# Designing a minibinder for an Asgard PadR-domain protein

The target is the transcription regulator PadR N-terminal domain-containing protein from the Asgard group.

Target sequence: MPDDKPNPGQQPKAMTRLVNKLTKEMLWMYILRLLQERPHYGYEIKELITKRFGFSPATVSGYAIIYRLIKDGLIEEQRKDDSPRKYYAITEKGSTAMSEAKSFLGKTMDMVFDQTS

Starting binder sequence: GEERFLRRARPFLTDRQYRKVRRAVHRLMRIFHRHGHMSPEEEDEFLELAADDFAHIIYAEGDDDSDEADEQQDANLSNVMTLFKELVEASQ

Backbone model:
């Protein structure tokens, strides 16, 4: 089907803020999604988010969120042999947090956008 | 050099963080100089290593989970990393 809708390149500031709030400022969810699939080195995360989710986080933001996730027990740091690089894996608590986030977001979407009730 | 980086980074760090950052920078710059010339990809990887070290130092001392404390730690790391990138670029 051809797309004849208006050019999406012009968005209101509110929509730009929404996109930023749900991507760059919710970076922890995207990091946990990658780690649910397999453990990763920290340096891989920026590139993978760009390729998989279509936005590019700042390097500082990535490491800030990683350390908060470690502090909260949602991921854990692992070391592979002699590598100076840190390797991260999701914990069971992290997987539970993702399930709870899904439930909360589902309820929120229903409350905001669902008009069937 | 390193001394200019440390002087400019000082306002973003507690006394304890500063001492740890000073040691980390010394170690990181030894790695940098032993490597020699870095390609853009190698420089990016080196900066990621540095970010991991500095983040560990800056975030390790906070038990305060408030949004204000988190935002301050983020800003401090961002400023330190900006200054460190300048040091690396000046050293190439």

Every structure and every effect on binding described here is a computer prediction, with nothing measured in the laboratory.

## The binder's helix 3 and its surroundings

Round 1. With the starting design as the baseline, what does E48R/A51M/Y59S in the binder's helix 3 do?

Result: Predicted binding is reduced. The edits reverse a charge, lengthen a small side chain and remove an aromatic ring. Neither design can be placed reliably on the target, so contacts cannot explain the loss. The baseline stays, since only improvements are carried forward.

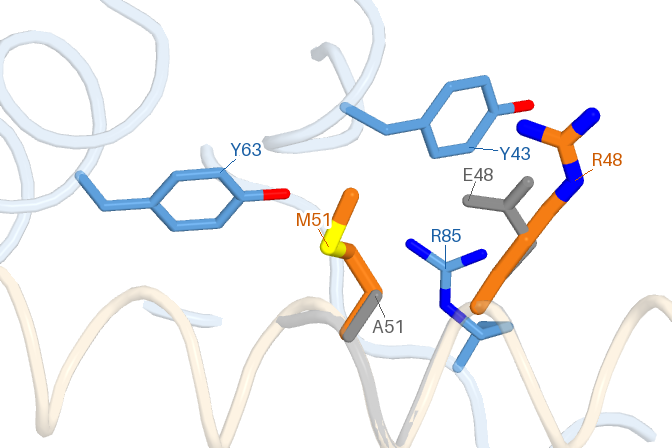
E48R and A51M near target Tyr43, Tyr63 and Arg85, with the old binder overlaid on the new pose, old side chains in gray, new ones in orange and target residues in blue. Only one of the repeated predictions is pictured each time, with dashes for its possible hydrogen bonds; a bond that most other predictions lack is treated as absent in the text.

Round 2. How does H56L/A60N, further along helix 3, compare with the baseline?

Result: The pair reduces predicted binding. Binder position 56 becomes more hydrophobic and position 60 more polar, but the binding arrangement remains uncertain and neither edit can be singled out.

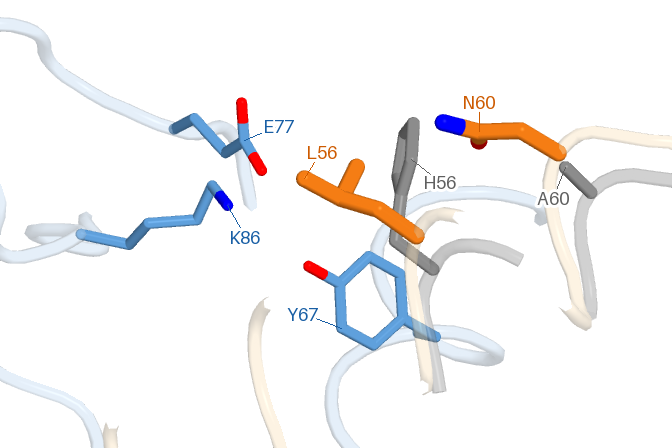
H56L and A60N with target Tyr67, Glu77 and Lys86.

Round 3. What happens when D52Y/H56Y puts two tyrosines on neighboring turns of helix 3?

Result: Predicted binding is reduced. The binder loses a negative charge and gains aromatic bulk. Either could matter, and there is no dependable model of the complex to distinguish them.

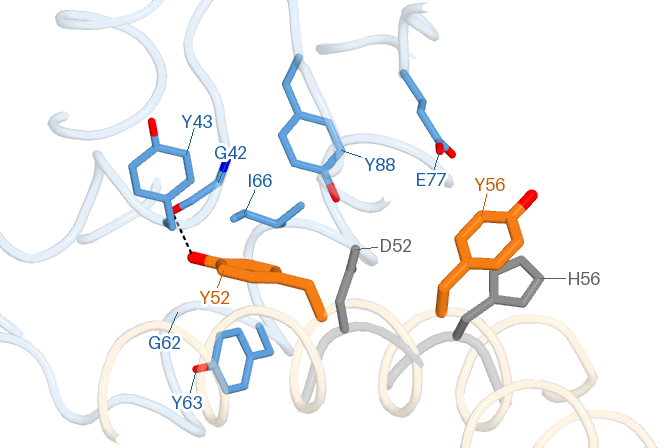
D52Y and H56Y with target residues including Tyr43, Tyr63 and Tyr88.

Round 4. What is the effect of A51R alone, in helix 3?

Result: This edit reduces predicted binding. A long, charged side chain replaces the methyl group of binder Ala51. Together with the methionine of round 1, this may indicate limited room, though no reliable contacts confirm it.

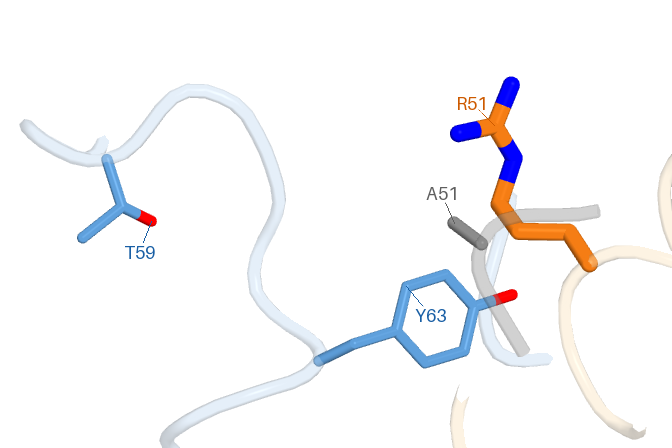
A51R beside target Thr59 and Tyr63.

Round 5. How does the binder fare with H56I/D74W, spanning helices 3 and 4?

Result: Its predicted binding is reduced. Two polar residues give way to hydrophobic ones, including a bulky tryptophan. The binder still has no well-defined position on the target, so the cause is unresolved.

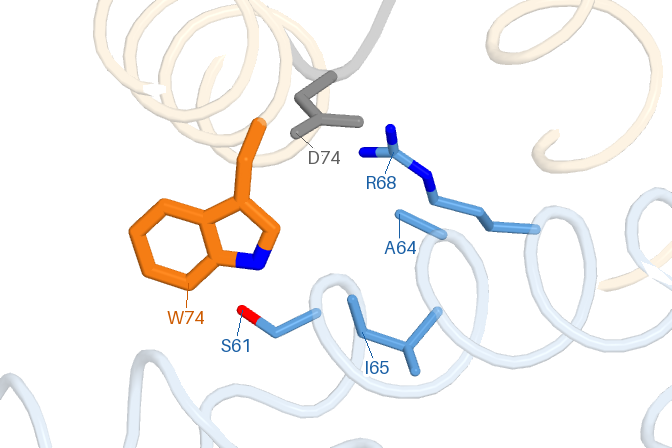
D74W with target Ser61, Ala64, Ile65 and Arg68.

Round 6. What does D52L in helix 3 do by itself?

Result: It reduces predicted binding. Leucine branches like aspartate but has no charge and cannot hydrogen-bond through its side chain. That suggests a role for the carboxylate of binder Asp52, although these uncertain models cannot identify a partner.

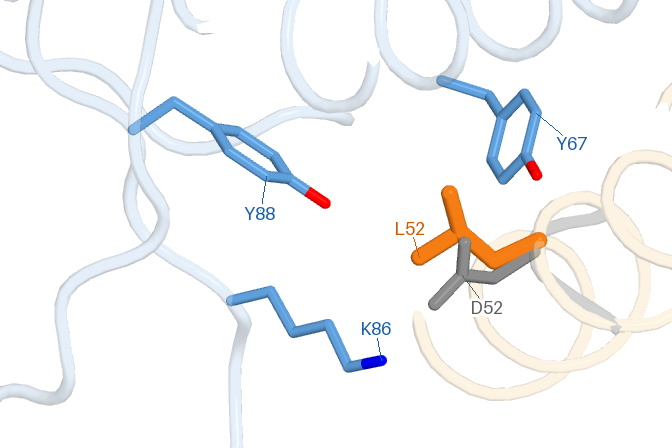
D52L near target Tyr67, Lys86 and Tyr88, with the old binder overlaid on the new pose.

Round 7. What follows from E45Y/E48F/D52I, along one face of helix 3?

Result: Predicted binding is reduced. Three acidic binder residues become aromatic or aliphatic, and no trustworthy complex emerges. Losing Asp52 may contribute, as in round 6, but the three effects cannot be separated.

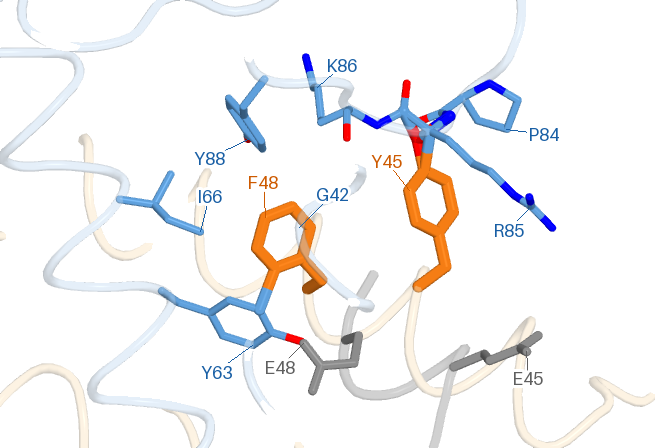
E48F and E45Y with target residues including Tyr63, Arg85, Lys86 and Tyr88.

Round 8. How does D65W/S78Y, in the loop after helix 3 and in helix 4, affect the design?

Result: The variant shows reduced predicted binding, and the starting design remains the baseline. Large rings replace two small polar side chains, but their placement is too uncertain to supply a reason.

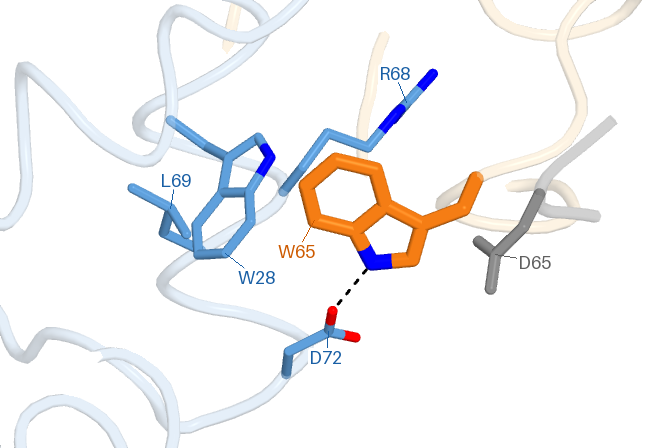
D65W near target Trp28, Arg68, Leu69 and Asp72, with the old binder overlaid on the new pose.

## The face opposite the target's helix

Round 9. What does E48H/Y59I/D74H do across helices 3 and 4?

Result: Predicted binding is greatly improved, and all three edits enter the baseline. The binder now takes a well-defined position. Its His48 rests against target Tyr43, Thr59 and Tyr63 and forms a hydrogen bond with Tyr63. Binder Ile59 fits against target Ala64, Tyr67 and Arg68, while binder His74 touches target Ser61 and Ala64 and hydrogen-bonds to Ser61.

Histidine offers both a flat ring and polar nitrogens, which plausibly suits these hydroxyl-bearing patches better than an acid does. Isoleucine supplies a compact nonpolar surface between them. This round alone cannot divide the credit.

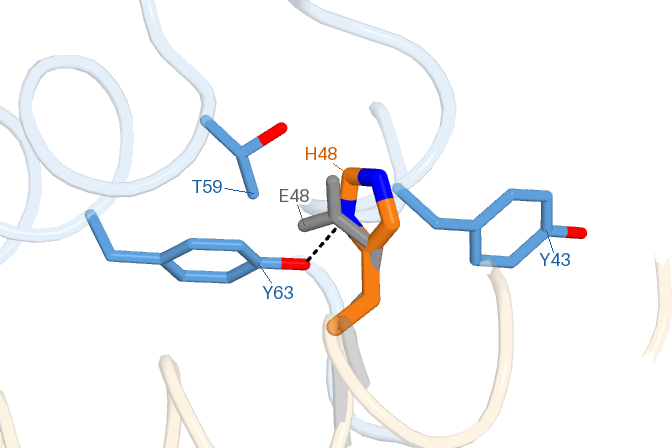
E48H among target Tyr43, Thr59 and Tyr63.

Round 10. What comes of G62S/D70E, in the binder's loop and helix 4?

Result: Predicted binding is essentially unchanged, so neither edit is kept. Binder position 62 hydrogen-bonds to target Lys71 through the backbone, which serine can do just as glycine does. Binder Asp70 only grazes target Arg68, whereas the longer Glu70 lies against it and forms a salt bridge. That brings no clear net benefit, perhaps because pairing charges also means stripping water from them.

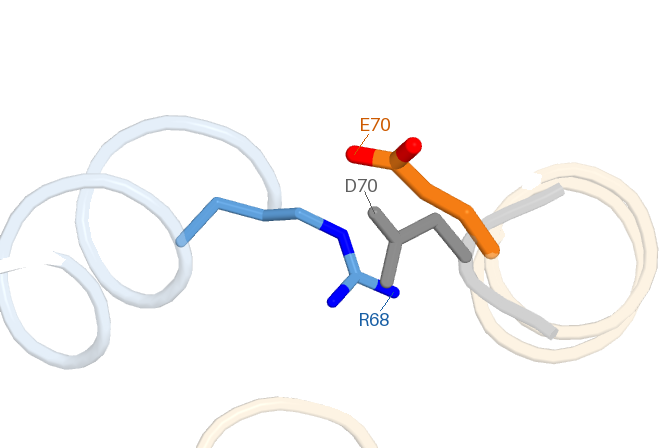
D70E beside target Arg68.

Round 11. How does the design respond to H48W/D52F/A55L in helix 3?

Result: Predicted binding is sharply reduced, and the binder can no longer be placed reliably. In the baseline, binder His48 hydrogen-bonds to target Tyr63, and binder Asp52 and Ala55 both lie against target Tyr63 and Tyr67. Asp52 also hydrogen-bonds to target Tyr67 and Tyr88 and forms a salt bridge with target Lys86.

Phenylalanine cannot supply those polar links, and three larger side chains may crowd the site. A tyrosine-rich surface does not necessarily call for more hydrophobic bulk.

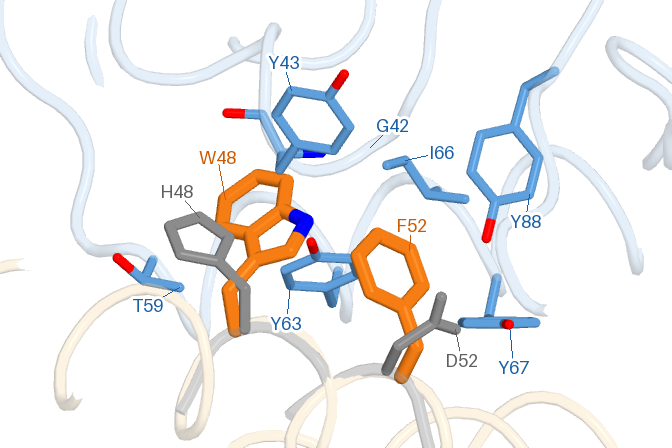
H48W and D52F overlaid on the earlier design's pose, with target residues including Tyr43, Tyr63, Tyr67 and Tyr88.

Round 12. What happens with the polar edits H48N/I59Q/A60D in the same helix?

Result: They greatly reduce predicted binding and leave the binding arrangement uncertain. Asparagine lacks the ring that binder His48 sets against target Tyr43 and Tyr63. Glutamine brings an amide to where binder Ile59 meets target Ala64, Tyr67 and Arg68, and aspartate adds a charge where binder Ala60 touches Tyr67. Lost nonpolar contact is a reasonable explanation, though no edit is isolated.

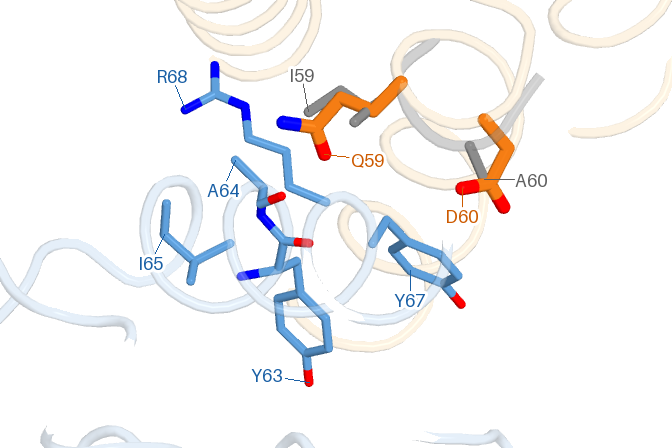
I59Q and A60D overlaid on the earlier design's pose, with target residues including Ala64, Tyr67 and Arg68.

Round 13. How does H48Q/D52L/H56Y, also in helix 3, compare with the baseline?

Result: Predicted binding is much reduced, and the round 9 design remains the baseline. The variant's contacts cannot be assigned reliably. It gives up the ring of binder His48 and the carboxylate linking binder Asp52 to target Tyr67, Lys86 and Tyr88. It also puts a larger ring where binder His56 touches Tyr67. D52L is a plausible contributor, having been unfavorable alone in round 6.

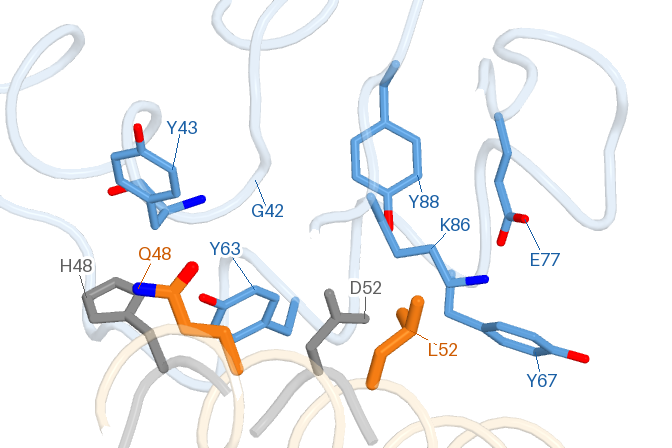
D52L and H48Q with target residues including Tyr43, Tyr63, Tyr67, Lys86 and Tyr88.

## Along the target from Val60 to Arg68

Round 14. What is the effect of M81Y in the binder's helix 4?

Result: Predicted binding is improved, and Tyr81 joins the baseline. Both methionine and tyrosine touch target Val60, and binder Ala51 now reaches that valine too. The broad, rigid ring may cover it better than a flexible chain, or may slightly adjust how the helices sit. The gain belongs to this edit, but the mechanism is an inference.

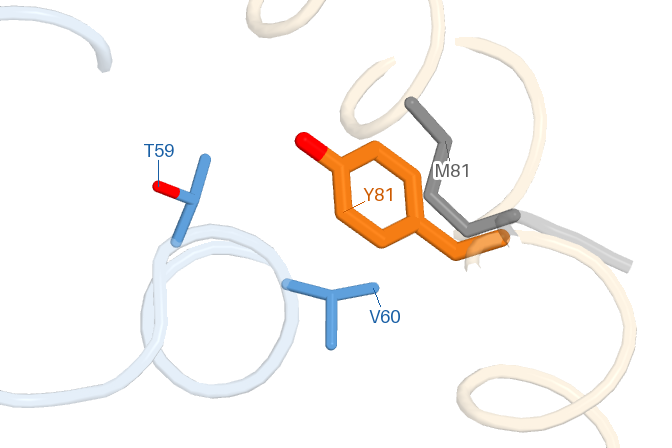
M81Y beside target Thr59 and Val60.

Round 15. What does H56S/D70F, with one edit each in helices 3 and 4, do?

Result: The pair improves predicted binding and is carried forward. Binder Ser56 keeps the contact that histidine makes with target Tyr67. In the model of the round 14 design, binder Asp70 touches target Arg68 and forms a salt bridge with it. Phe70 instead spreads over target Ala64, Ile65 and Arg68, while binder Asp67 takes over the salt bridge.

Elsewhere, binder Asp52 regains its hydrogen bond to target Tyr88, absent from the round 14 model. Binder Ala51 loses touch with target Val60, binder Ala60 with target Tyr67, and binder Ile59 loses a backbone hydrogen bond to target Lys71. Covering a nonpolar patch while keeping Arg68 paired could explain the gain, but the smaller Ser56 may also contribute.

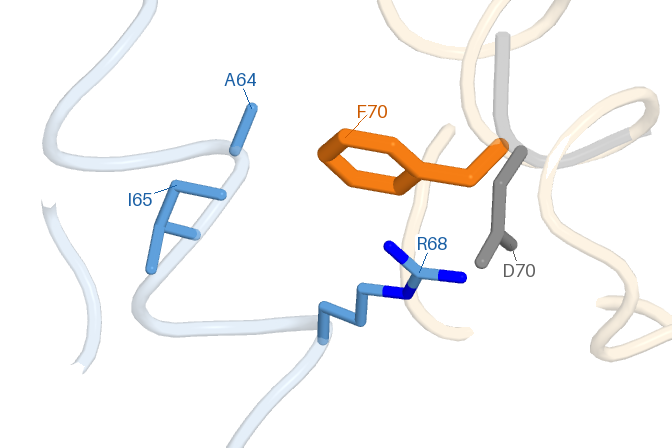
D70F with target Ala64, Ile65 and Arg68.

## Helix 3 beside target Tyr43 and Tyr67

Round 16. How does E45L, early in helix 3, affect the design?

Result: Predicted binding stays about the same, and the baseline keeps Glu45. Leucine leans against target Tyr43 just as glutamate does. The carbon portion of either side chain may be enough for this contact, with charge mattering little.

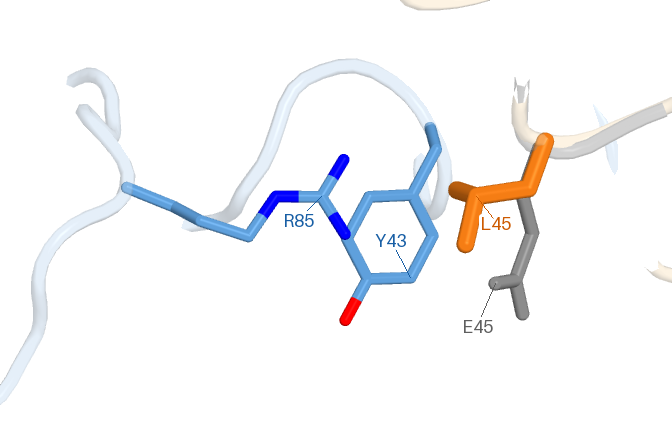
E45L near target Tyr43 and Arg85.

Round 17. What happens when I59Y returns this helix 3 position to its starting residue?

Result: Predicted binding is reduced, so Ile59 stays. Binder Tyr59 still touches target Ala64 and Tyr67 but loses Arg68. Binder His74 also loses its close packing against target Ser61, while binder Tyr81 gains contact with target Thr59. These shifts suggest that the larger ring changes how the binder seats. The comparison supports a contribution from Y59I in round 9, although the surrounding sequence now differs.

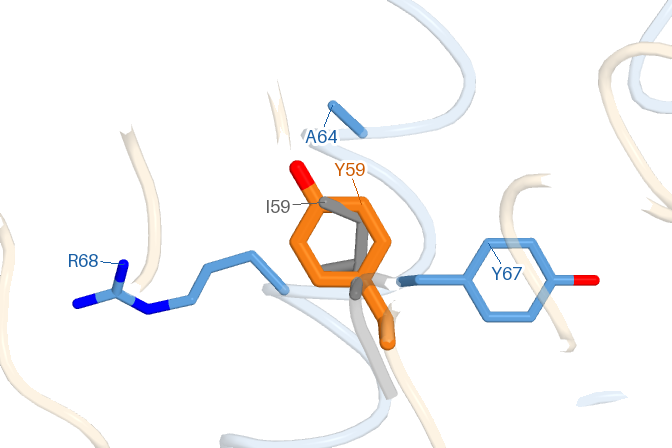
I59Y with target Ala64, Tyr67 and Arg68.

## The whole interface

The best design overall comes from round 15 and carries E48H/H56S/Y59I/D70F/D74H/M81Y. Its predicted binding is greatly improved over the start, and its modelled interface is well defined.

Final binder sequence: GEERFLRRARPFLTDRQYRKVRRAVHRLMRIFHRHGHMSPEEEDEFLHLAADDFASIIIAEGDDDSDEAFEQQHANLSNVYTLFKELVEASQ

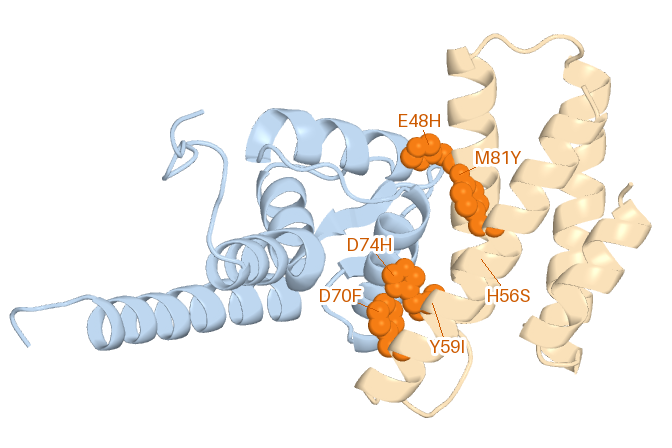
The whole final complex, with the target in pale blue, the binder in pale orange and side chains that differ from the start as orange spheres.

The predictions favor a binder that lays helices 3 and 4 along the target helix bearing Val60, Tyr63, Ala64, Tyr67 and Arg68. On helix 3, they favor hydrogen-bonding partners for the target's tyrosines: histidine at binder position 48 for Tyr63, and aspartate at 52 for Tyr67 and Tyr88, with a salt bridge to target Lys86. Small residues at binder positions 51, 55 and 56 appear to fit against the rings, and isoleucine is preferred over tyrosine at 59.

On helix 4, the favored set is phenylalanine at 70 over target Ala64, Ile65 and Arg68, histidine at 74 for target Ser61, and Leu77 and Tyr81 around target Val60. Binder Asp67 pairs with target Arg68, and binder position 62 makes a backbone hydrogen bond to target Lys71. Binder position 45 accepts either glutamate or leucine. Among the retained edits, only those at 59 and 81 have support from single-edit comparisons.

The predictions argue against replacing binder Asp52 with a hydrophobic or aromatic residue, placing arginine at 51 or using tyrosine at 59. With less certainty, because the edits come in groups, they also disfavor replacing His48, adding hydrophobic bulk at 55 or 56, and making positions 59 and 60 polar.